Q: The target is a HYD1 signature containing ADP-ribosyltransferase family protein from Gammaproteobacteria: MVTVYHYTDQGGYNGISSQKPYKFKASSPIKGHPKGIYVTTKSPEELAKTPNGFKKLGLTSTKSTHFFEFQIDDSLLKPIRGDRGEFIRYIEGDLDLDRNNVSRHGKTPKCGGK

The starting antibody Fv, numbered sequentially along each chain, is: VH: QVQLQESGPGLVKPSETLSLTCTVSGFSISNYNLHWVRQAPGKGLEWLGVIYKSGGTNYNTPFTSRLTISVDTSKNQFSLKLSSVTAADTAVYYCARSSNSAFDHWGQGTLVTVSS VL: EIVLTQSPDFQSVTPKEKVTITCRASQSVGFMLHWYQQKPDQSPKLLIKHADELVSGIPSRFSGSGSGTDFTLTINSLEAEDAATYYCQQHYDGIATFGQGTKLEIK

Modelled complex:
Amino acid sequence: MVTVYHYTDQGGYNGISSQKPYKFKASSPIKGHPKGIYVTTKSPEELAKTPNGFKKLGLTSTKSTHFFEFQIDDSLLKPIRGDRGEFIRYIEGDLDLDRNNVSRHGKTPKCGGK
Amino acid sequence: QVQLQESGPGLVKPSETLSLTCTVSGFSISNYNLHWVRQAPGKGLEWLGVIYKSGGTNYNTPFTSRLTISVDTSKNQFSLKLSSVTAADTAVYYCARSSNSAFDHWGQGTLVTVSS
Amino acid sequence: EIVLTQSPDFQSVTPKEKVTITCRASQSVGFMLHWYQQKPDQSPKLLIKHADELVSGIPSRFSGSGSGTDFTLTINSLEAEDAATYYCQQHYDGIATFGQGTKLEIK
Repeated sequence: MVTVYHYTDQGGYNGISSQKPYKFKASSPIKGHPKGIYVTTKSPEELAKTPNGFKKLGLTSTKSTHFFEFQIDDSLLKPIRGDRGEFIRYIEGDLDLDRNNVSRHGKTPKCGGK
Repeated sequence: QVQLQESGPGLVKPSETLSLTCTVSGFSISNYNLHWVRQAPGKGLEWLGVIYKSGGTNYNTPFTSRLTISVDTSKNQFSLKLSSVTAADTAVYYCARSSNSAFDHWGQGTLVTVSS
Repeated sequence: EIVLTQSPDFQSVTPKEKVTITCRASQSVGFMLHWYQQKPDQSPKLLIKHADELVSGIPSRFSGSGSGTDFTLTINSLEAEDAATYYCQQHYDGIATFGQGTKLEIK
């Protein structure tokens, strides 16, 4: 089991957090990358402290306004190619999470112009 | 069996630092988000802050300059330090754990009185 | 900051009656609203989590409902032991808050 973070915008957050269980829909956030639920092990606090931390993971300020922190079996985490592949993984298919399997979610902490 | 227990001095002088420890059993603190909540005599519940299993913290706005929450994973303990206390900090202090924002287990509480 | 406003502040009630307590959030908290019971000289006890999920060991006369900004705690057949102060709580976006509390007394 490993703790991961899914970052999303307001629309994605509202869509996922309004449902029981939480329903994450697979997507392809970058052309040519596999469909899935994209996650990182980098916490919102760690990214806020790191210069260009969100940008290094390909997360814009408008696309990473909210997050979900949850645990997943690390055998389900698939790597991606390229420079982002050090810290980015995806889960194949849609993901349903019971609320008791999520440790927290909410607004990403603000960092100046990141 | 999940248990949380607050410990520390019951009397603290004004301007000094209030220091409390929460000792837990039946779970590992590294797997949960950990909170401090207080209740002044005859008053409602006031959330002080959280330390997340990520190591990040959030403190309630009035306390951002005075409050520190920390963990000691090897002792399965987390702690509160509140600096520059006044009589307004007299309260019962609770530690609690959360799962997806709900505080599912609480300590019994410890009264801390700030008095000369 | 998300403010939680409970209603009523106080209610004197007859045993066996249905009791309804409301909690209104100043902005949406989704389902991230929880209810606690606190008896004198005791720590709070979680009753309902995530708006409507009854906690294991809590009597089935307690129930919760709502989402977004408007939430309700219901006690369907009040018992004498239910005399207590009740709080709603959220931790949606970093800063947790509690409602001001609702005190229930038995007539």

A: Every structure and outcome here is computed, with effects judged by a prediction model's interface score and nothing measured in a lab.

Q: What happens with phenylalanine in place of VH Asn100 and serine in place of VL Met32?

A: VH Asn100, in CDR-H3, hydrogen-bonds to target Tyr22 and the backbones of Arg99 and Ser103, and rests against Val102. VL Met32, in CDR-L1, touches target His105. The modelled interaction gets much weaker, with no reliable pose, and this pair cannot separate the two effects.

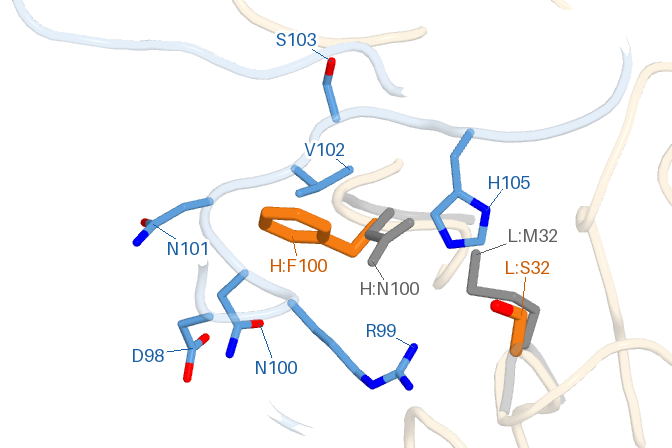
Phenylalanine in place of VH Asn100 and serine in place of VL Met32 near target Arg99 and His105, with old side chains gray, new ones orange and target residues blue. Only one of the repeated predictions is pictured each time, with dashes for its possible hydrogen bonds; the text counts only contacts that most of the models share.

Q: And threonine in place of VH Ser54, with serine in place of VL Phe31?

A: VH Ser54, in CDR-H2, hydrogen-bonds to target Glu45 and Arg104. VL Phe31, in CDR-L1, lies against target Ser18, Lys20 and Arg99. This candidate is far inferior by the score. Its placement is uncertain, and either substitution could be responsible.

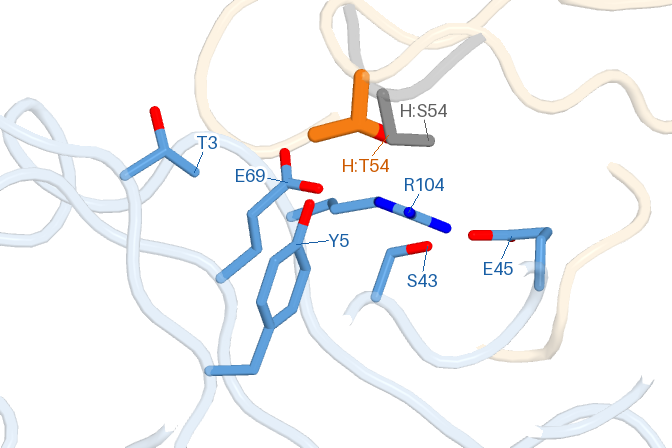
Threonine in place of VH Ser54, near target Glu45 and Arg104.

Q: What about isoleucine in place of VH Ser101 and phenylalanine in place of VL Tyr92?

A: VH Ser101 grazes target Ser103, while VL Tyr92, in CDR-L3, leans on target Tyr13. The modelled interaction weakens sharply, leaving no dependable pose. Added bulk in CDR-H3 or the missing tyrosine hydroxyl might account for it.

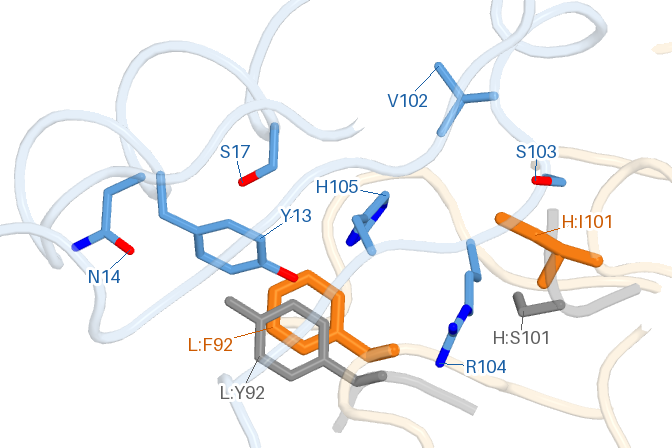
Isoleucine in place of VH Ser101 and phenylalanine in place of VL Tyr92, near target Ser103 and Tyr13.

Q: And glutamine in place of VL Phe31, with tryptophan in place of VL Asp93?

A: VL Phe31 covers target Ser18, Lys20 and Arg99, and VL Asp93 brushes target Gly106 and Lys107. By the score, the pair is far inferior. Without a trustworthy structure, the cause stays open.

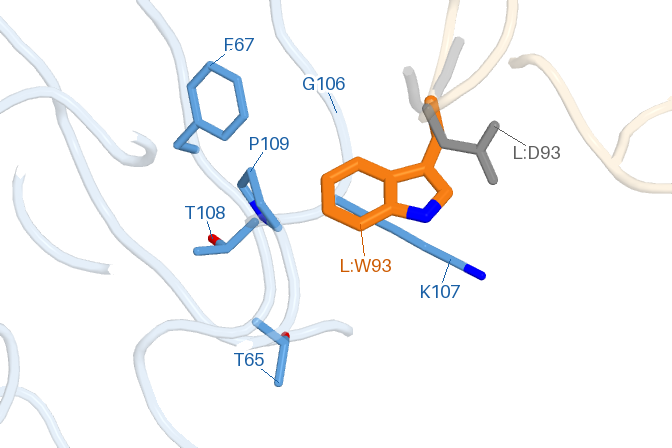
Tryptophan in place of VL Asp93, near target Gly106 and Lys107.

Q: What does phenylalanine in place of VH Asn100 do alone?

A: It replaces the amide that bonds to target Tyr22 and the Arg99 backbone. The modelled interaction gets much weaker and the pose becomes uncertain, probably because a bulky nonpolar ring cannot supply those hydrogen bonds.

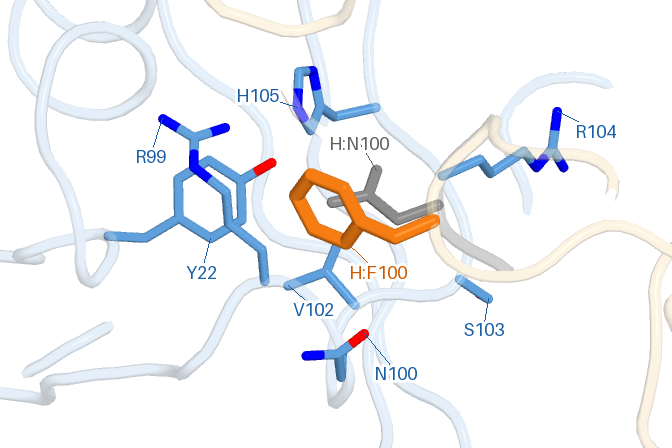
Phenylalanine in place of VH Asn100, near target Tyr22 and Arg99.

Q: How about threonine in place of VH Ser54 with alanine in place of VH Asn100?

A: The serine bonds to target Glu45 and Arg104, the asparagine to target Tyr22, Arg99 and Ser103. This candidate is inferior by the score and has no reliable placement. Alanine cannot make side-chain hydrogen bonds, but its effect is not isolated.

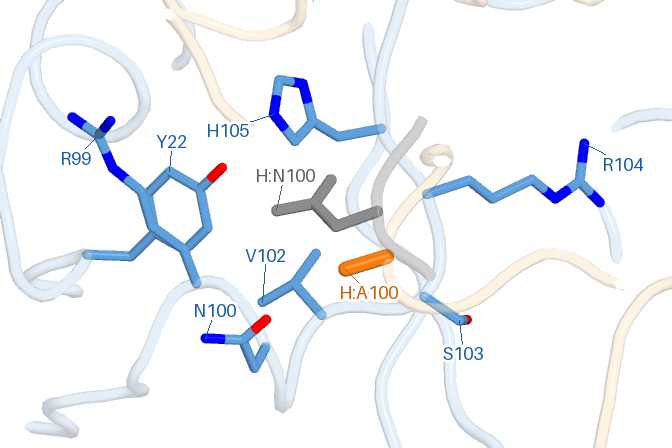
Alanine in place of VH Asn100, near target Tyr22 and Val102.

Q: And threonine in place of VH Ser54 by itself?

A: The serine's partners are target Glu45 and Arg104. The modelled interaction gets far weaker, with no settled pose. Threonine keeps a hydroxyl, so its extra methyl may crowd the site. The contacts do not explain why the loss is smaller alongside VH Ala100.

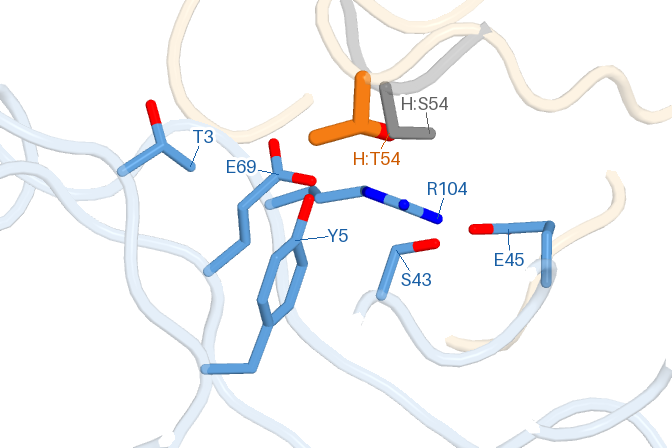
Threonine in place of VH Ser54, near target Ser43, Glu45 and Arg104.

Q: What about tyrosine in place of VH Asn100?

A: The asparagine sits among target Tyr22, Arg99, Val102 and Ser103. Tyrosine is far inferior by the score and cannot be placed with confidence. Its hydroxyl presumably reaches too far to imitate the short amide.

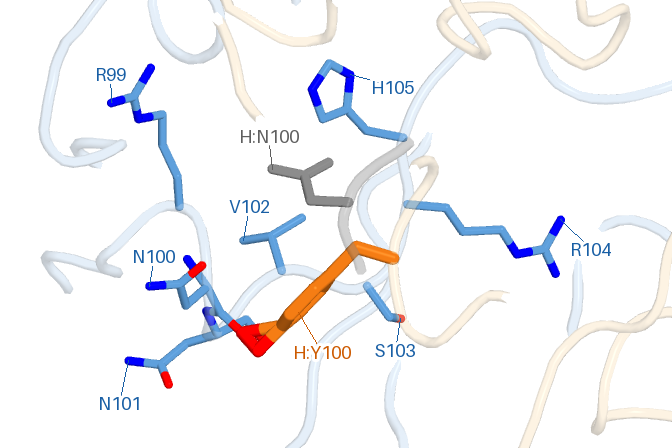
Tyrosine in place of VH Asn100, near target Arg99 and Ser103.

Q: And glycine in place of VH Lys53, with phenylalanine in place of VH Asn100?

A: VH Lys53, in CDR-H2, touches target Thr3, and VH Asn100 bonds to target Tyr22, Arg99 and Ser103. The modelled interaction weakens greatly, with no clear pose. Phenylalanine does that alone, so glycine's effect is unknown.

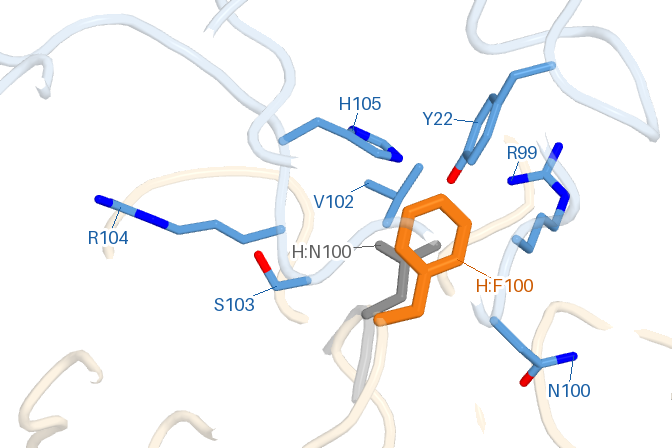
Phenylalanine in place of VH Asn100, near target Tyr22 and Ser103.

Q: What does aspartate in place of VL Phe31 do?

A: The ring lies against target Ser18, Lys20 and Arg99. Aspartate is superior by the score, and this candidate replaces the start as the running best. It forms a salt bridge with target Arg99, so charge pairing probably helps. Elsewhere, VH Lys53 gains a hydrogen bond to target Ser103, and VH Asn100 a backbone bond with target Val102.

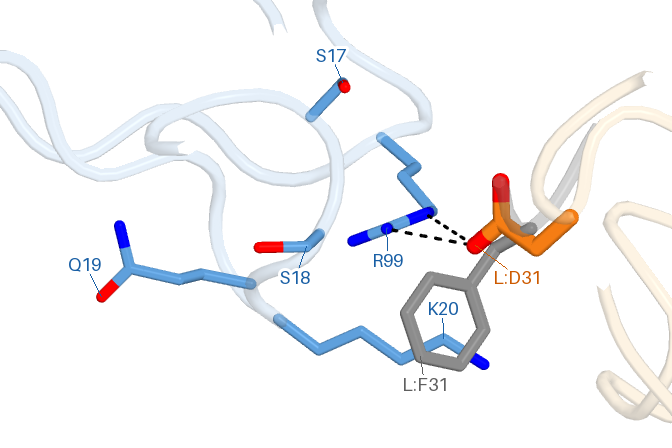
Aspartate in place of VL Phe31, near target Lys20 and Arg99.

Q: And glutamate in place of VL His50?

A: This CDR-L2 histidine rests on target Arg99. The modelled interaction gets much weaker, and the pose is unreliable. The ring's packing may matter more here than another negative charge.

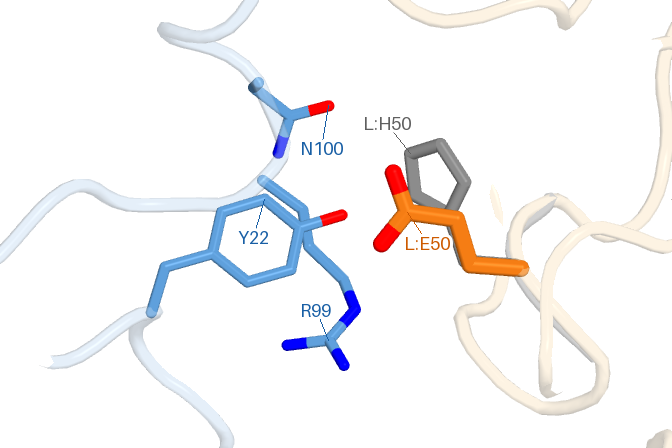
Glutamate in place of VL His50, near target Tyr22 and Arg99.

Q: How about leucine in place of VH Ser99?

A: This CDR-H3 serine only skims target Asn100, Val102 and Ser103. The modelled interaction gets stronger, so leucine joins VL Asp31 in the running best. It packs against target Asn100, plausibly filling spare room. VH Lys53 shifts its hydrogen bond from target Ser103 to Thr3, and VL His50 regains a backbone bond to target Lys20.

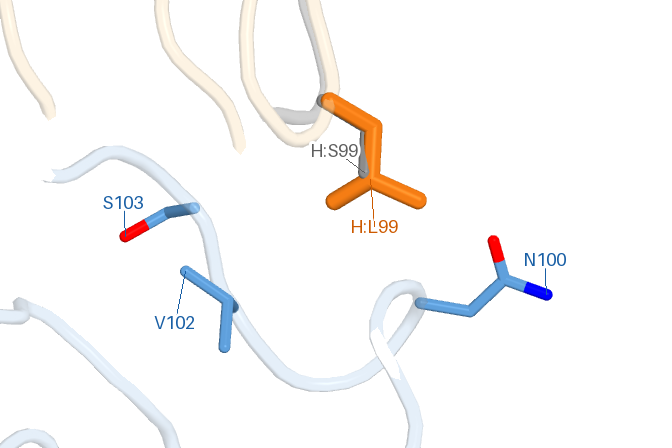
Leucine in place of VH Ser99, near target Asn100, Val102 and Ser103.

Q: What about phenylalanine in place of VL Asp31?

A: The aspartate pairs with target Arg99. This reversal is far inferior by the score. The ring contacts target Ser18, Gln19, Lys20 and Arg99, VH Leu99 moves from target Asn100 to Ser103, and VL Tyr92 picks up target Ser17 and His105. These contacts apparently do not make up for the lost salt bridge.

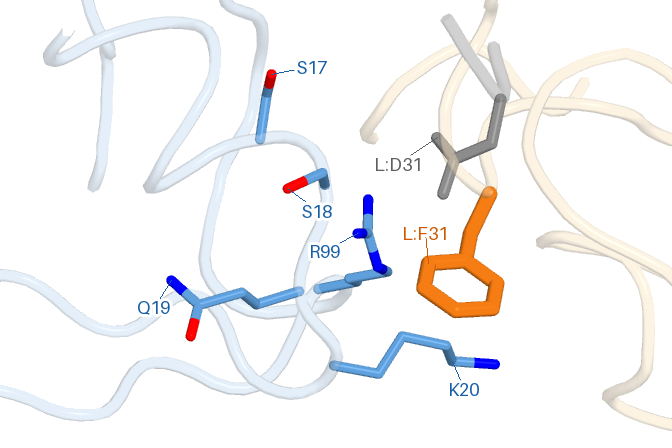
Phenylalanine in place of VL Asp31, near target Ser18, Lys20 and Arg99.

Q: And phenylalanine in place of VL Asp31 together with serine in place of VL Met32?

A: The aspartate bridges to target Arg99, and the methionine touches target His105. Superior by the score, this candidate becomes the running best. The ring again covers target Ser18 to Lys20 and Arg99, while the serine just grazes target Arg99 and His105. VL Tyr92 gains hydrogen bonds to target Tyr13 and Ser17, VH Leu99 shifts to target Ser103, and VH Lys53 loses its packing against target Thr3 and Glu69. Only VL Ser32 separates this from the previous candidate, so it accounts for the difference, perhaps by giving neighbouring rings room to settle.

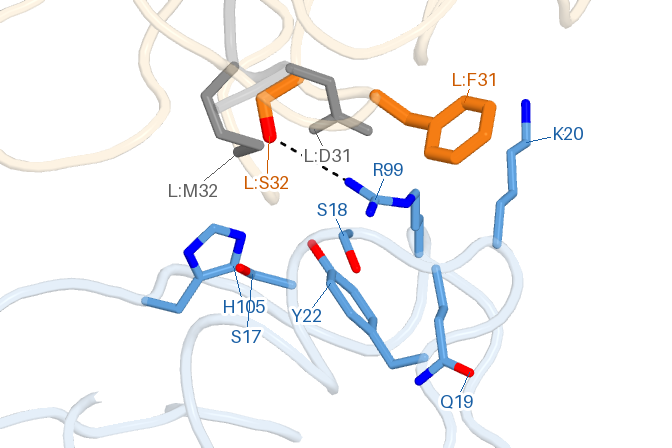
Phenylalanine in place of VL Asp31 and serine in place of VL Met32, near target Lys20, Arg99 and His105.

Q: What happens with histidine in place of VH Asn100 and tryptophan in place of VL Glu53?

A: VH Asn100 bonds to target Tyr22, Arg99 and Ser103. VL Glu53, in CDR-L2, makes a salt bridge with target Lys20 and a hydrogen bond to target Asn100. The modelled interaction gets far weaker, with no credible pose. Either ring could disrupt these polar contacts.

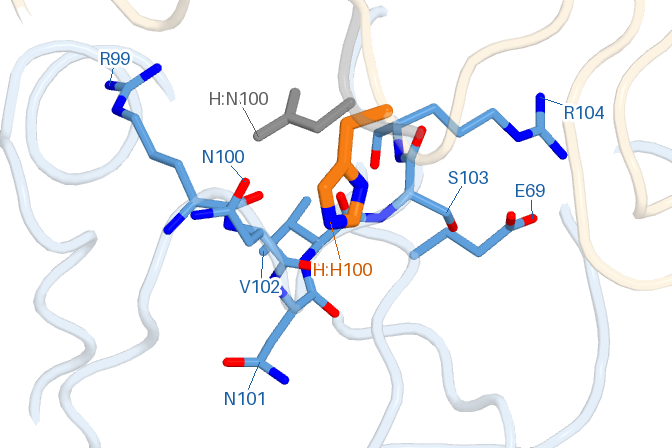
Histidine in place of VH Asn100, near target Arg99 and Ser103.

Q: And tyrosine in place of VH Leu99?

A: The leucine lies against target Ser103. The candidate is about level by the score, so leucine stays. Tyrosine spreads across target Asn100 to Ser103, VH Asn100 gains a bond to the target Val102 backbone, and VL Asp93 adds contacts with target Tyr13 and Lys107. Why these bring no benefit is unclear.

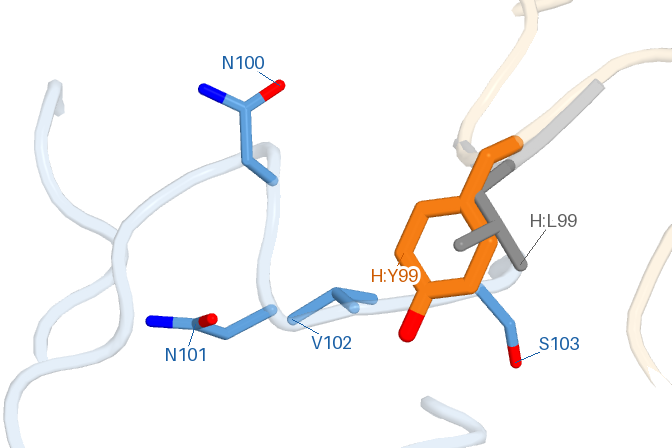
Tyrosine in place of VH Leu99, near target Asn100 to Ser103.

Q: Which design ranks highest overall?

A: The one that differs from the start by VH Leu99 and VL Ser32. It is far superior to the start by the score, and its interface is confidently predicted: VH: QVQLQESGPGLVKPSETLSLTCTVSGFSISNYNLHWVRQAPGKGLEWLGVIYKSGGTNYNTPFTSRLTISVDTSKNQFSLKLSSVTAADTAVYYCARSLNSAFDHWGQGTLVTVSS VL: EIVLTQSPDFQSVTPKEKVTITCRASQSVGFSLHWYQQKPDQSPKLLIKHADELVSGIPSRFSGSGSGTDFTLTINSLEAEDAATYYCQQHYDGIATFGQGTKLEIK

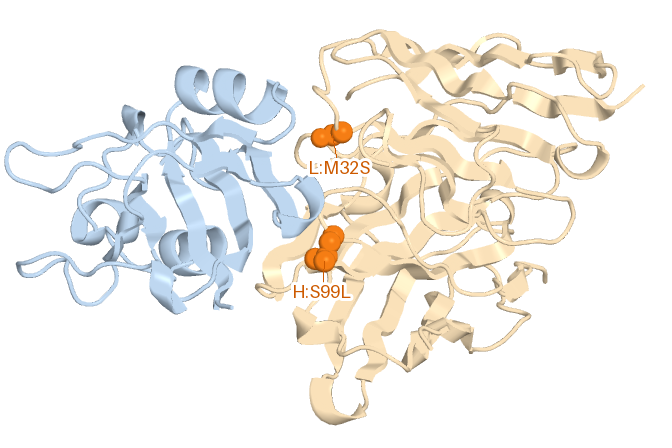
The whole final complex, with the target pale blue, the binder pale orange and side chains that differ from the start as orange spheres.

Q: What does this target want from a binder?

A: The predictions favor compact polar side chains at VH Asn100, facing target Tyr22 and nearby backbone, and VH Ser54, facing target Glu45 and Arg104. At VH position 99 they prefer a larger packing residue, leucine or tyrosine.

In VL, the best model keeps His50 against target Arg99, the acidic Asp52 and Glu53 beside target Lys20, and Tyr92 against target Tyr13. VL positions 31 and 32 are best chosen together: aspartate outranks phenylalanine beside Met32, yet Phe31 with the small Ser32 ranks higher still.

The predictions disfavor aromatic rings at VH position 100, threonine at VH position 54 and glutamate at VL position 50.